A proline on a helix of the target, with an isoleucine and several aromatic rings of the binder gathered around it, marked the centre of this site. The target was the small ribosomal subunit protein uS19 from Chlamydia felis, and the binder was a 125-residue nanobody, numbered sequentially rather than by an antibody scheme. All structures and binding effects here were computed, and only experiments could confirm them.

Target sequence: MGRSLRKGPFVDHSLIKKVRAMNLLEKKAPIKTWSRRSMITPEMIGHTFEVHNGKKFLTVFVSETMVGHKLGEFSPTRMFKSHPVKKG

Starting nanobody: EVQLVESGGGVVQPGGSLRLSCAASGFTFTYSIDYWYRQAAGIERELIAYIYKGDFIYYVDSVKGRFTISRDNSENTMYLQMNSLRAEDTGLYYCARRPVDRRLTPSTPLSRLHWGQGTLVTVSS

Predicted structure:
Amino acid sequence: MGRSLRKGPFVDHSLIKKVRAMNLLEKKAPIKTWSRRSMITPEMIGHTFEVHNGKKFLTVFVSETMVGHKLGEFSPTRMFKSHPVKKG
Amino acid sequence: EVQLVESGGGVVQPGGSLRLSCAASGFTFTYSIDYWYRQAAGIERELIAYIYKGDFIYYVDSVKGRFTISRDNSENTMYLQMNSLRAEDTGLYYCARRPVDRRLTPSTPLSRLHWGQGTLVTVSS
Repeated sequence: MGRSLRKGPFVDHSLIKKVRAMNLLEKKAPIKTWSRRSMITPEMIGHTFEVHNGKKFLTVFVSETMVGHKLGEFSPTRMFKSHPVKKG
Repeated sequence: EVQLVESGGGVVQPGGSLRLSCAASGFTFTYSIDYWYRQAAGIERELIAYIYKGDFIYYVDSVKGRFTISRDNSENTMYLQMNSLRAEDTGLYYCARRPVDRRLTPSTPLSRLHWGQGTLVTVSS
């Protein structure tokens, strides 16, 4: 089943307004947001966001493959753990 | 050369229907965001709908339930079915296209999208 934005998950109206305003500009700037729960929409492709993770803003560049995910998935609240474990 | 050509506009009574077409040529990309905008006299151009991959469809609240966007990839043509037309739907209707690829490319400004010339829709009481 395809996902329609009309029927789909939450998208913060204030965030989409910022995206549309940025699309009018020749020179892009990062879009600061606290809206971790917003779904990434096609309009967001190619924009850079600074997404608050509860402590600080993390930079997130939105690519085509990220559409449909929540913005907060790419701004985690924990410091990144190093691995993986190699096995023979 | 990339071109978009709108057609299907005309004069219709309130409650009527029209089907707009946007034929695209000169594109070699697999995916695009395809938009319908409209512009009434004295008003800024307004985004009314878009479609991406057939899975992601947006409508502005004023047309939800009345308009249906679709795309025929075999003919590289996008459509806007407009039902239950109202006087406030009168305006010049434009299609626009933003190619999307897998590269990490910055968003294209609205002014540099590929735009058609527009097709006029008049809903007269």

In the starting model, the binder's Ile33, Tyr50, Tyr52 and Phe56 surrounded that proline, target Pro42. CDR2 also made polar contacts with target Arg20, Glu43 and Glu64, while CDR3 reached target Asn23, Leu24, Glu26, Ile45 to His47, and Phe61. Each variant was compared with the working design, the best one up to that point. Edited residues always belong to the binder.

Aspartate in place of Thr108, in CDR3, reduced predicted binding. The threonine had only grazed target Asn23 and Lys28, and the aspartate found no lasting partner despite the nearby positive charge. The binder shifted, losing the salt bridge from its Lys53 to target Glu64. The edit was dropped.

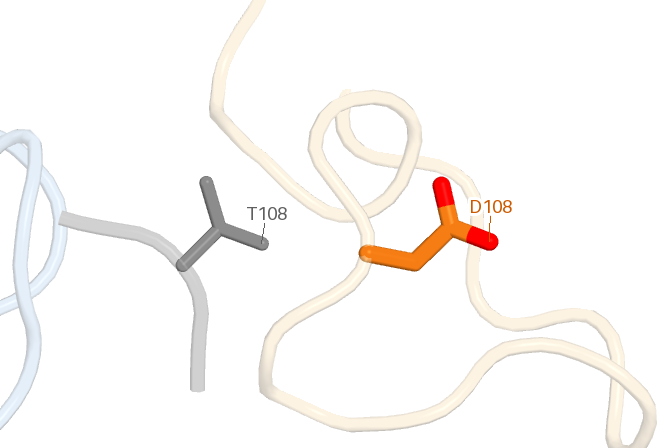
Aspartate (orange) in place of Thr108 (gray), with the old binder laid onto the new pose and no target residue (blue in other close-ups) near enough to draw. These views use one predicted model apiece and draw its polar contacts as dashes; some don't hold up in repeat predictions, and the text doesn't count them.

With phenylalanine in place of Arg98, in CDR3, affinity was expected to stay about the same. The arginine had rested against target Ile45 and hydrogen-bonded to its backbone, whereas the ring made no stable contact. In a shifted pose, framework residues met target Leu24 and Arg20, which may have offset the loss. Arg98 was retained.

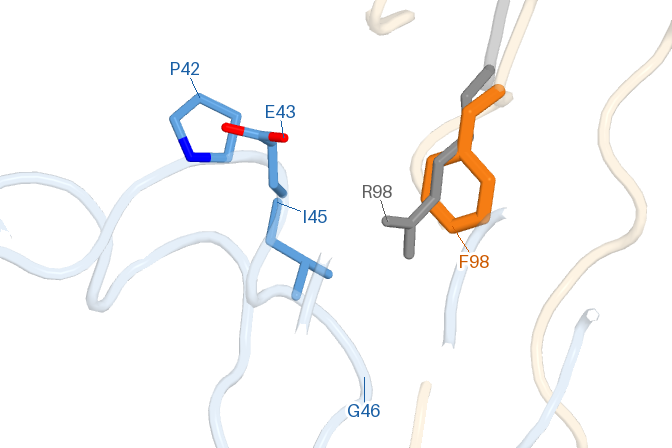
Phenylalanine in place of Arg98, with target Pro42, Glu43, Ile45 and Gly46.

As a result of aspartate in place of Phe29, in CDR1, predicted affinity was neither gained nor lost. Neither side chain engaged the target. Elsewhere, binder Asp55 reached the target's N-terminus and binder Pro109 left target Glu26. The working design was unchanged.

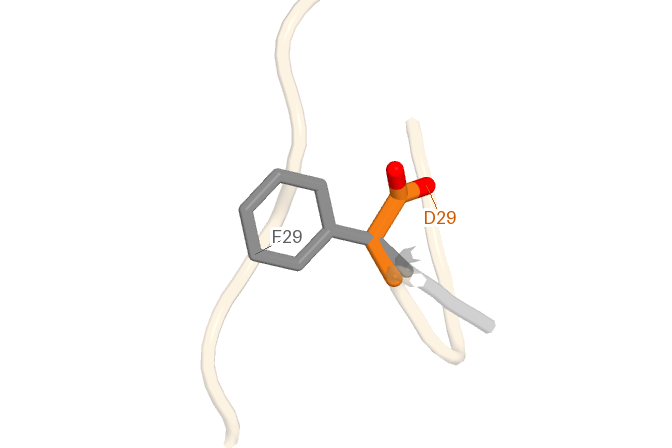
Aspartate in place of Phe29, with no target residue near enough to draw.

Tryptophan in place of Ile33, in CDR1, had as its computed consequence a large loss of binding. The isoleucine had sat against target Pro42, and with tryptophan the binder could no longer be placed reliably. The double ring was probably too big for a space already bordered by aromatic side chains. Ile33 stayed.

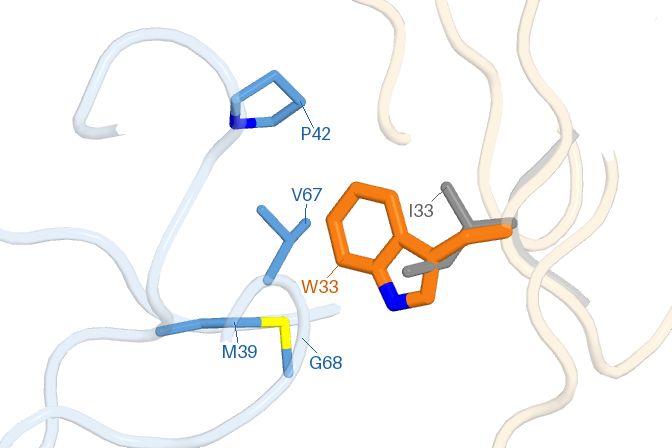
Tryptophan in place of Ile33, with the old binder laid onto the new pose, beside target Met39, Pro42, Val67 and Gly68.

When tryptophan in place of Ile57 (CDR2) and glutamine in place of Arg98 were introduced, the modelled complex was much weaker. The isoleucine had brushed target Leu5 and Arg6, while the tryptophan lay along target Arg3, Ser4 and Leu5. The glutamine lost the hold on target Ile45, and in the shifted pose binder Tyr58 left target Arg20. New contacts near the N-terminus apparently did not repay these losses, though neither edit could be blamed alone. Both were discarded.

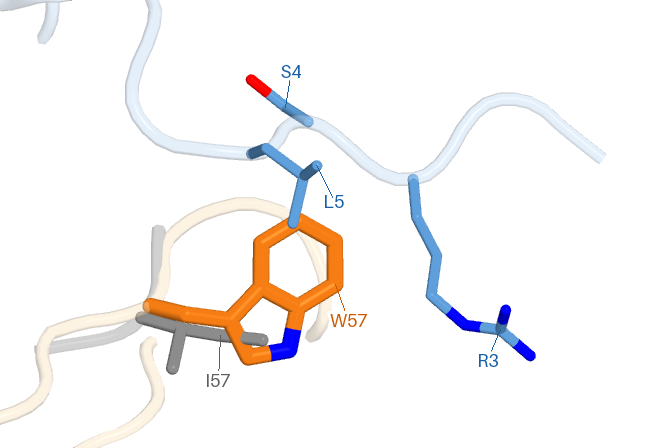
Tryptophan in place of Ile57, with target Arg3, Ser4 and Leu5.

Isoleucine in place of Phe56, in CDR2, tied with the working design in predicted binding. The ring had spanned target Met39, Pro42, Val67 and Gly68, of which isoleucine kept only Pro42. The binder resettled with its Tyr37 on target Leu24 and its Leu47 on target Arg20. A smaller hydrophobic residue thus seemed tolerable, but it was not adopted.

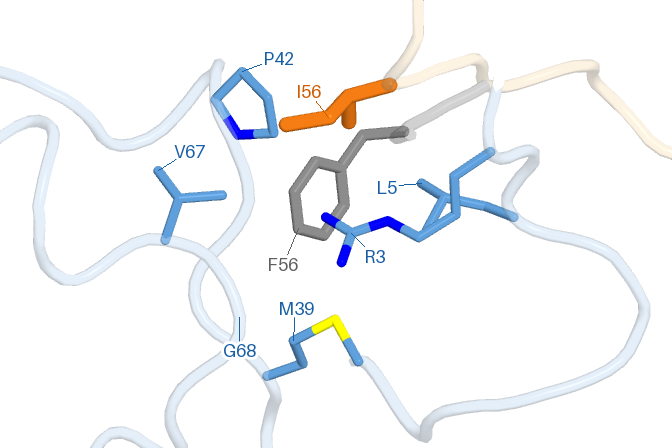
Isoleucine in place of Phe56, with target residues including Met39, Pro42, Val67 and Gly68.

What serine in place of Asp55 (CDR2) and valine in place of Arg98 did was sharply reduce predicted binding. Position 55 had no lasting contact either way, and the short valine lost the arginine's contacts with target Ile45. CDR3 also lost a backbone hydrogen bond to target Asn23 and a salt bridge to target Glu26. Valine may have supported the loop poorly, although its effect was not isolated. Neither edit was kept.

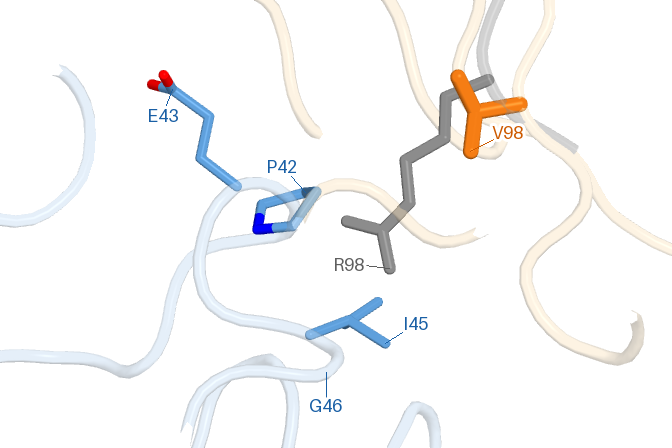
Valine in place of Arg98, with target Pro42, Glu43, Ile45 and Gly46.

With leucine in place of Tyr50 (CDR2) and glutamine in place of Arg102 (CDR3), affinity was predicted to stay put. Leucine still touched target Glu43 but gave up the tyrosine's hydrogen bond to it and the contact with target Pro42. Glutamine lost only a glancing approach to target Glu64 and Thr65. The pose shifted, and framework contacts with target Leu24 and Arg20 again appeared, perhaps compensating. The working design stood.

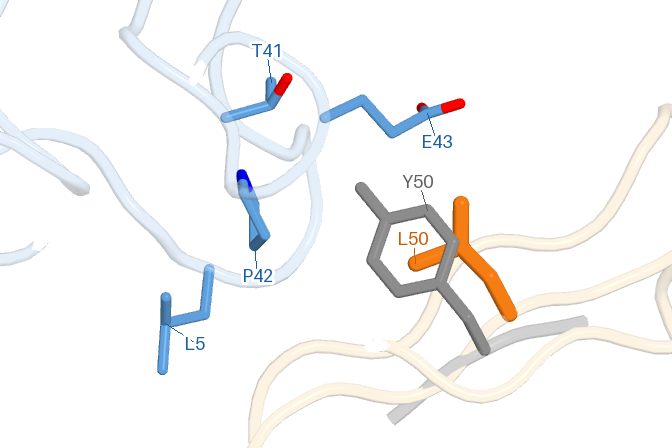
Leucine in place of Tyr50, with target Leu5, Thr41, Pro42 and Glu43.

As a result of threonine in place of Tyr31 (CDR1) and serine in place of Thr108, predicted affinity was gained. The tyrosine had made no stable contact, while the new threonine just reached target Glu64. At 108, a faint contact became a hydrogen bond from the binder's backbone to target Lys28. The pose shifted, bringing binder Leu47 onto target Arg20 and moving the hydrogen bond of binder Arg98 from the backbone of target Ile45 to that of Asn23. A small, neutral serine may have let the loop settle where aspartate had not, but the credit belonged to the pair. Both edits entered the working design.

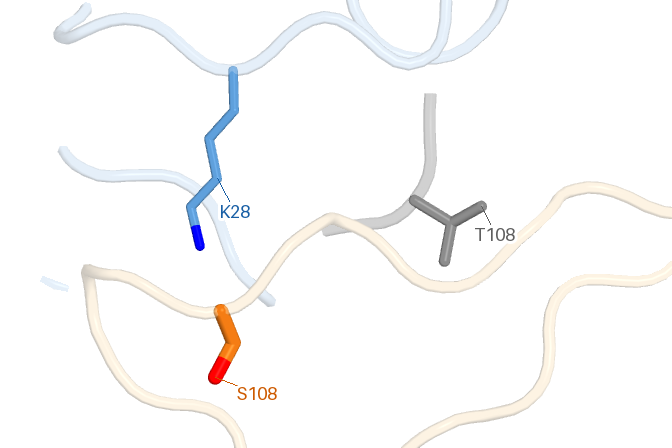
Serine in place of Thr108, with the old binder laid onto the new pose, beside target Lys28.

Serine in place of the new Thr31 made no real difference to modelled complex formation. Both residues skimmed target Glu64, suggesting that threonine's methyl group contributed little. Binder Arg98 added a hydrogen bond to target Asn23 without evident benefit, and the working design kept threonine.

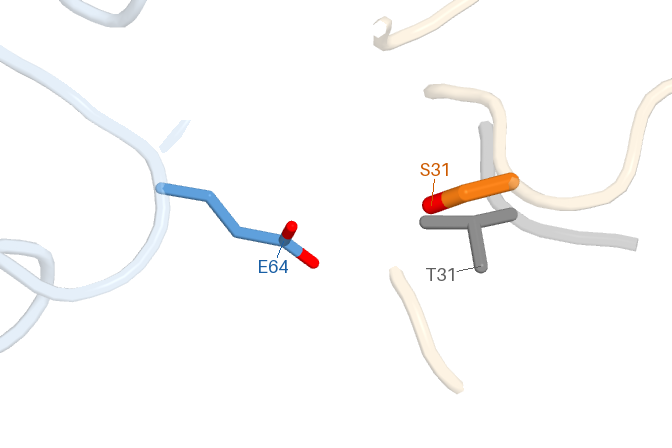
Serine in place of Thr31, with target Glu64.

When prolines were introduced in place of Ser108 and Leu110, both in CDR3, the predicted complex was far weaker. Position 108 lost its backbone hydrogen bond to target Lys28, as did binder Pro106. The leucine had covered target Glu26, Lys28, Gly46 and His47, whereas proline reached only Gly46. Proline restricts the backbone, so the pair probably bent the loop away from a shape that suited this surface. Both were rejected.

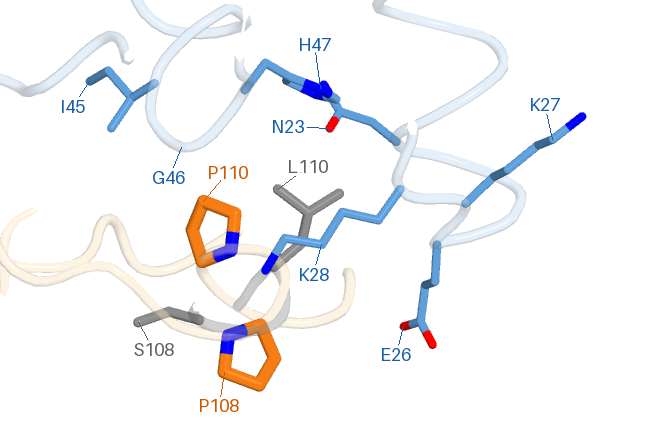
Prolines in place of Ser108 and Leu110, with target residues including Glu26, Lys28, Gly46 and His47.

Set against the working design, serine in place of Thr31 together with tyrosine in place of Leu113 (CDR3) held a slight predicted advantage. Position 31 still only skimmed target Glu64. Position 113 traded a backbone hydrogen bond to target Glu26 for packing against target Asn23 and Leu24, a helix surface that a broad ring could cover. Since the serine alone had been neutral, the tyrosine was the likelier source of the gain. Both were carried forward.

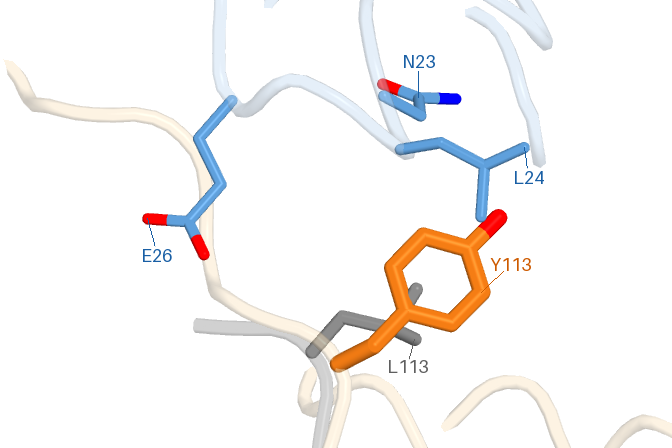
Tyrosine in place of Leu113, with target Asn23, Leu24 and Glu26.

Aspartate in place of Phe29, tried again in this background, slightly boosted predicted binding. Neither residue made lasting contact with the target, and nothing changed elsewhere in the interface, so the contacts did not explain why a once neutral edit now helped. It joined the working design.

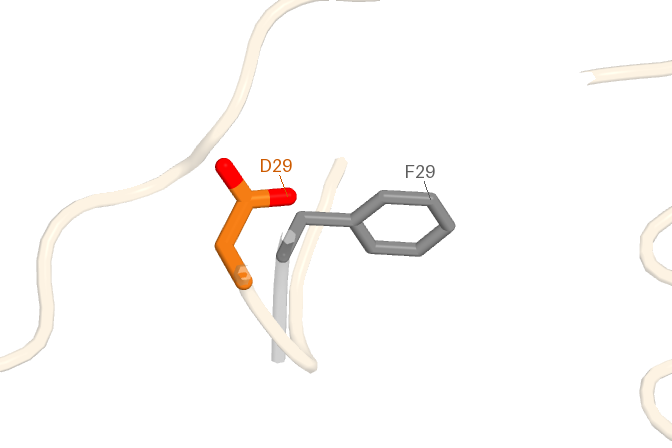
Aspartate in place of Phe29, with no target residue within drawing distance.

With valine in place of Tyr52 and tyrosine in place of Lys53, both in CDR2, affinity was expected to fall steeply. Tyr52 had lain against target Pro42 and Ile45 and hydrogen-bonded to target Glu64, with which Lys53 formed a salt bridge. The variant had no dependable binding pose. Removing both the ring over the proline and the charge beside the glutamate probably undid a central anchor, though their shares could not be separated. The pair was dropped.

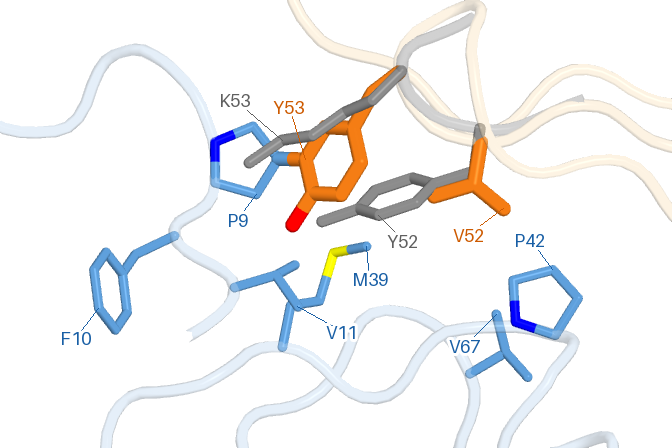
Valine in place of Tyr52 and tyrosine in place of Lys53, with the old binder laid onto the new pose, near target residues including Phe10, Met39, Pro42 and Val67.

As a result of glutamine in place of Arg98 and methionine in place of Tyr113, computed affinity was lost. The arginine had pressed against target Asn23, which glutamine scarcely reached. Methionine kept the tyrosine's contact with target Asn23 but not with Leu24. CDR3 also lost its backbone hydrogen bonds to target Lys28, and new CDR2 contacts with target Arg3 and Leu5 apparently fell short of compensating. Neither edit was retained.

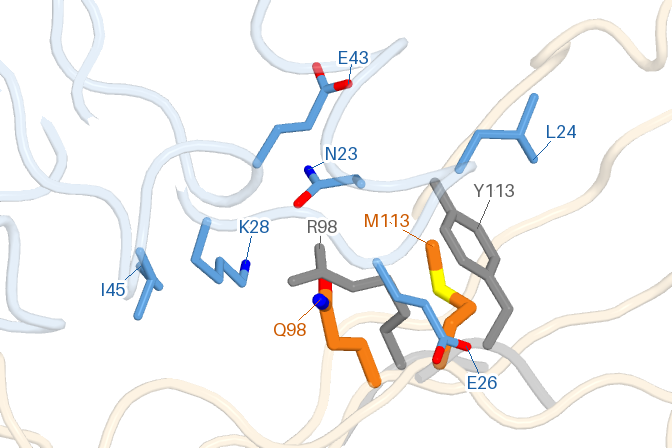
Glutamine in place of Arg98 and methionine in place of Tyr113, with target residues including Asn23, Leu24, Glu26 and Lys28.

For tyrosine in place of Ser31 and isoleucine in place of Val100 (CDR3), the predicted consequence was a loss of binding. In the working design Ser31 by then hydrogen-bonded to target Glu64, whereas tyrosine merely leaned on it. Isoleucine touched target Ile45 and Glu64 just as valine had. The pose moved and binder Lys53 lost its salt bridge, suggesting that the combined bulk crowded the glutamate. Ser31 and Val100 stayed.

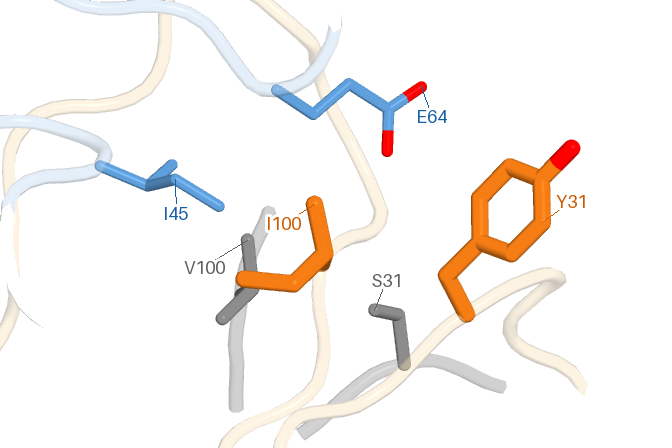
Tyrosine in place of Ser31 and isoleucine in place of Val100, with target Ile45 and Glu64.

Leucine in place of Val100 with serine in place of Thr105, both in CDR3, drew level with the working design in computed binding. Leucine preserved the contacts with target Ile45 and Glu64. Position 105 went from grazing target Lys28 and Phe61 to a backbone hydrogen bond with that lysine. Binder Arg102 gained a salt bridge to target Glu64, while binder Arg98 left target Asn23. The added contacts brought no net benefit, and the edits were not adopted.

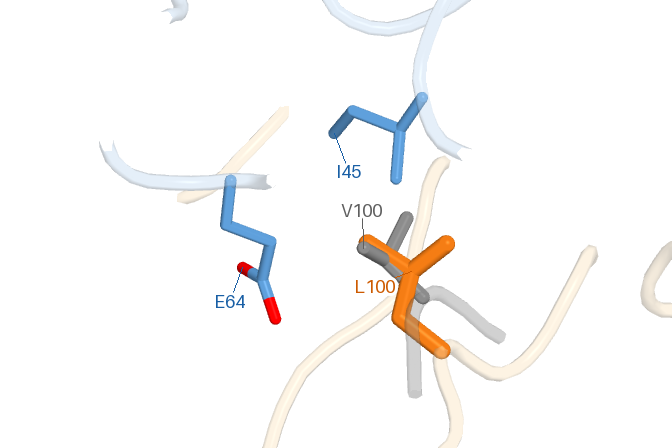
Leucine in place of Val100, with target Ile45 and Glu64.

When threonine was introduced in place of Arg98, the modelled complex was probably weaker. Threonine lost the contact with target Asn23, and binder Pro106 and Ser108 lost their backbone hydrogen bonds to target Lys28, although binder Pro109 gained one. Among replacements at 98, only the bulky phenylalanine had held level, so a large side chain there may have helped to brace CDR3. Arginine remained.

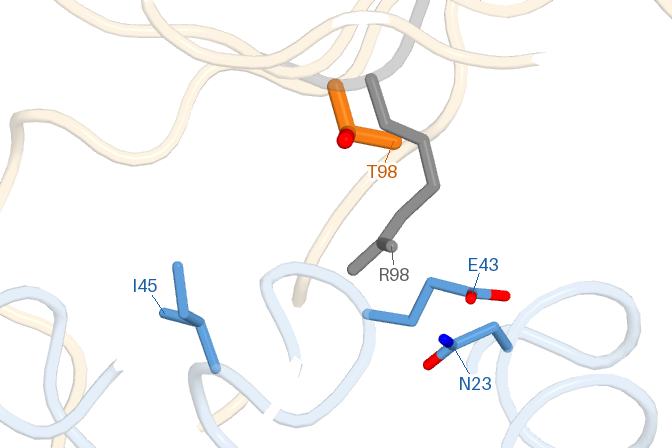
Threonine in place of Arg98, with target Asn23, Glu43 and Ile45.

The best design overall carried aspartate in place of Phe29, serine in place of Tyr31, serine in place of Thr108 and tyrosine in place of Leu113. It was predicted to bind far better than the starting nanobody, and its interface was modelled with confidence.

Final nanobody: EVQLVESGGGVVQPGGSLRLSCAASGFTDTSSIDYWYRQAAGIERELIAYIYKGDFIYYVDSVKGRFTISRDNSENTMYLQMNSLRAEDTGLYYCARRPVDRRLTPSSPLSRYHWGQGTLVTVSS

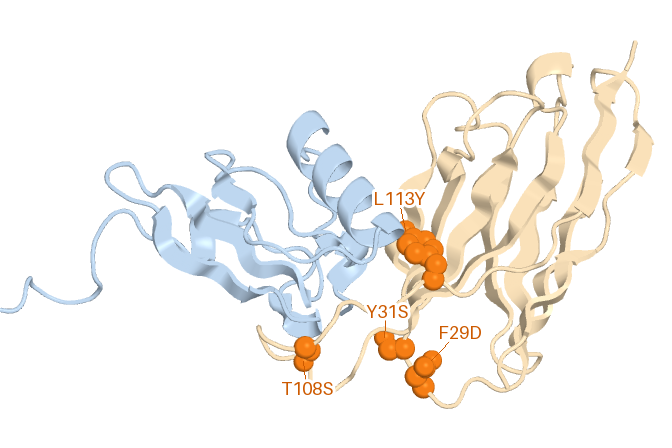
The whole final complex, with the target pale blue, the binder pale orange and the side chains that differ from the start as orange spheres.

The predictions favored a binder that enclosed target Pro42 with Ile33, Tyr50, Tyr52 and Phe56, with smaller hydrophobic residues tolerated at 50 and 56. Target Glu64 was best met by a small hydroxyl side chain at binder position 31, tyrosine at 52 and lysine at 53, with an aliphatic residue at 100 also covering target Ile45. In CDR3, the models preferred a large residue such as arginine at 98, serine at 108 with its backbone bonded to target Lys28, and leucine at 110. Tyrosine at 113 suited target Asn23 and Leu24, on a helix also contacted by the binder's Tyr37, Leu47, Tyr58 and Trp115. Aspartate at 29 was slightly favored in the later background, without any direct contact.

The predictions argued against tryptophan at 33, aspartate at 108 and probably smaller side chains at 98. They also disfavored three paired changes: prolines at 108 and 110, replacing Tyr52 and Lys53 together, and added bulk at both 31 and 100. New contacts with the target's N-terminus never came with a predicted gain.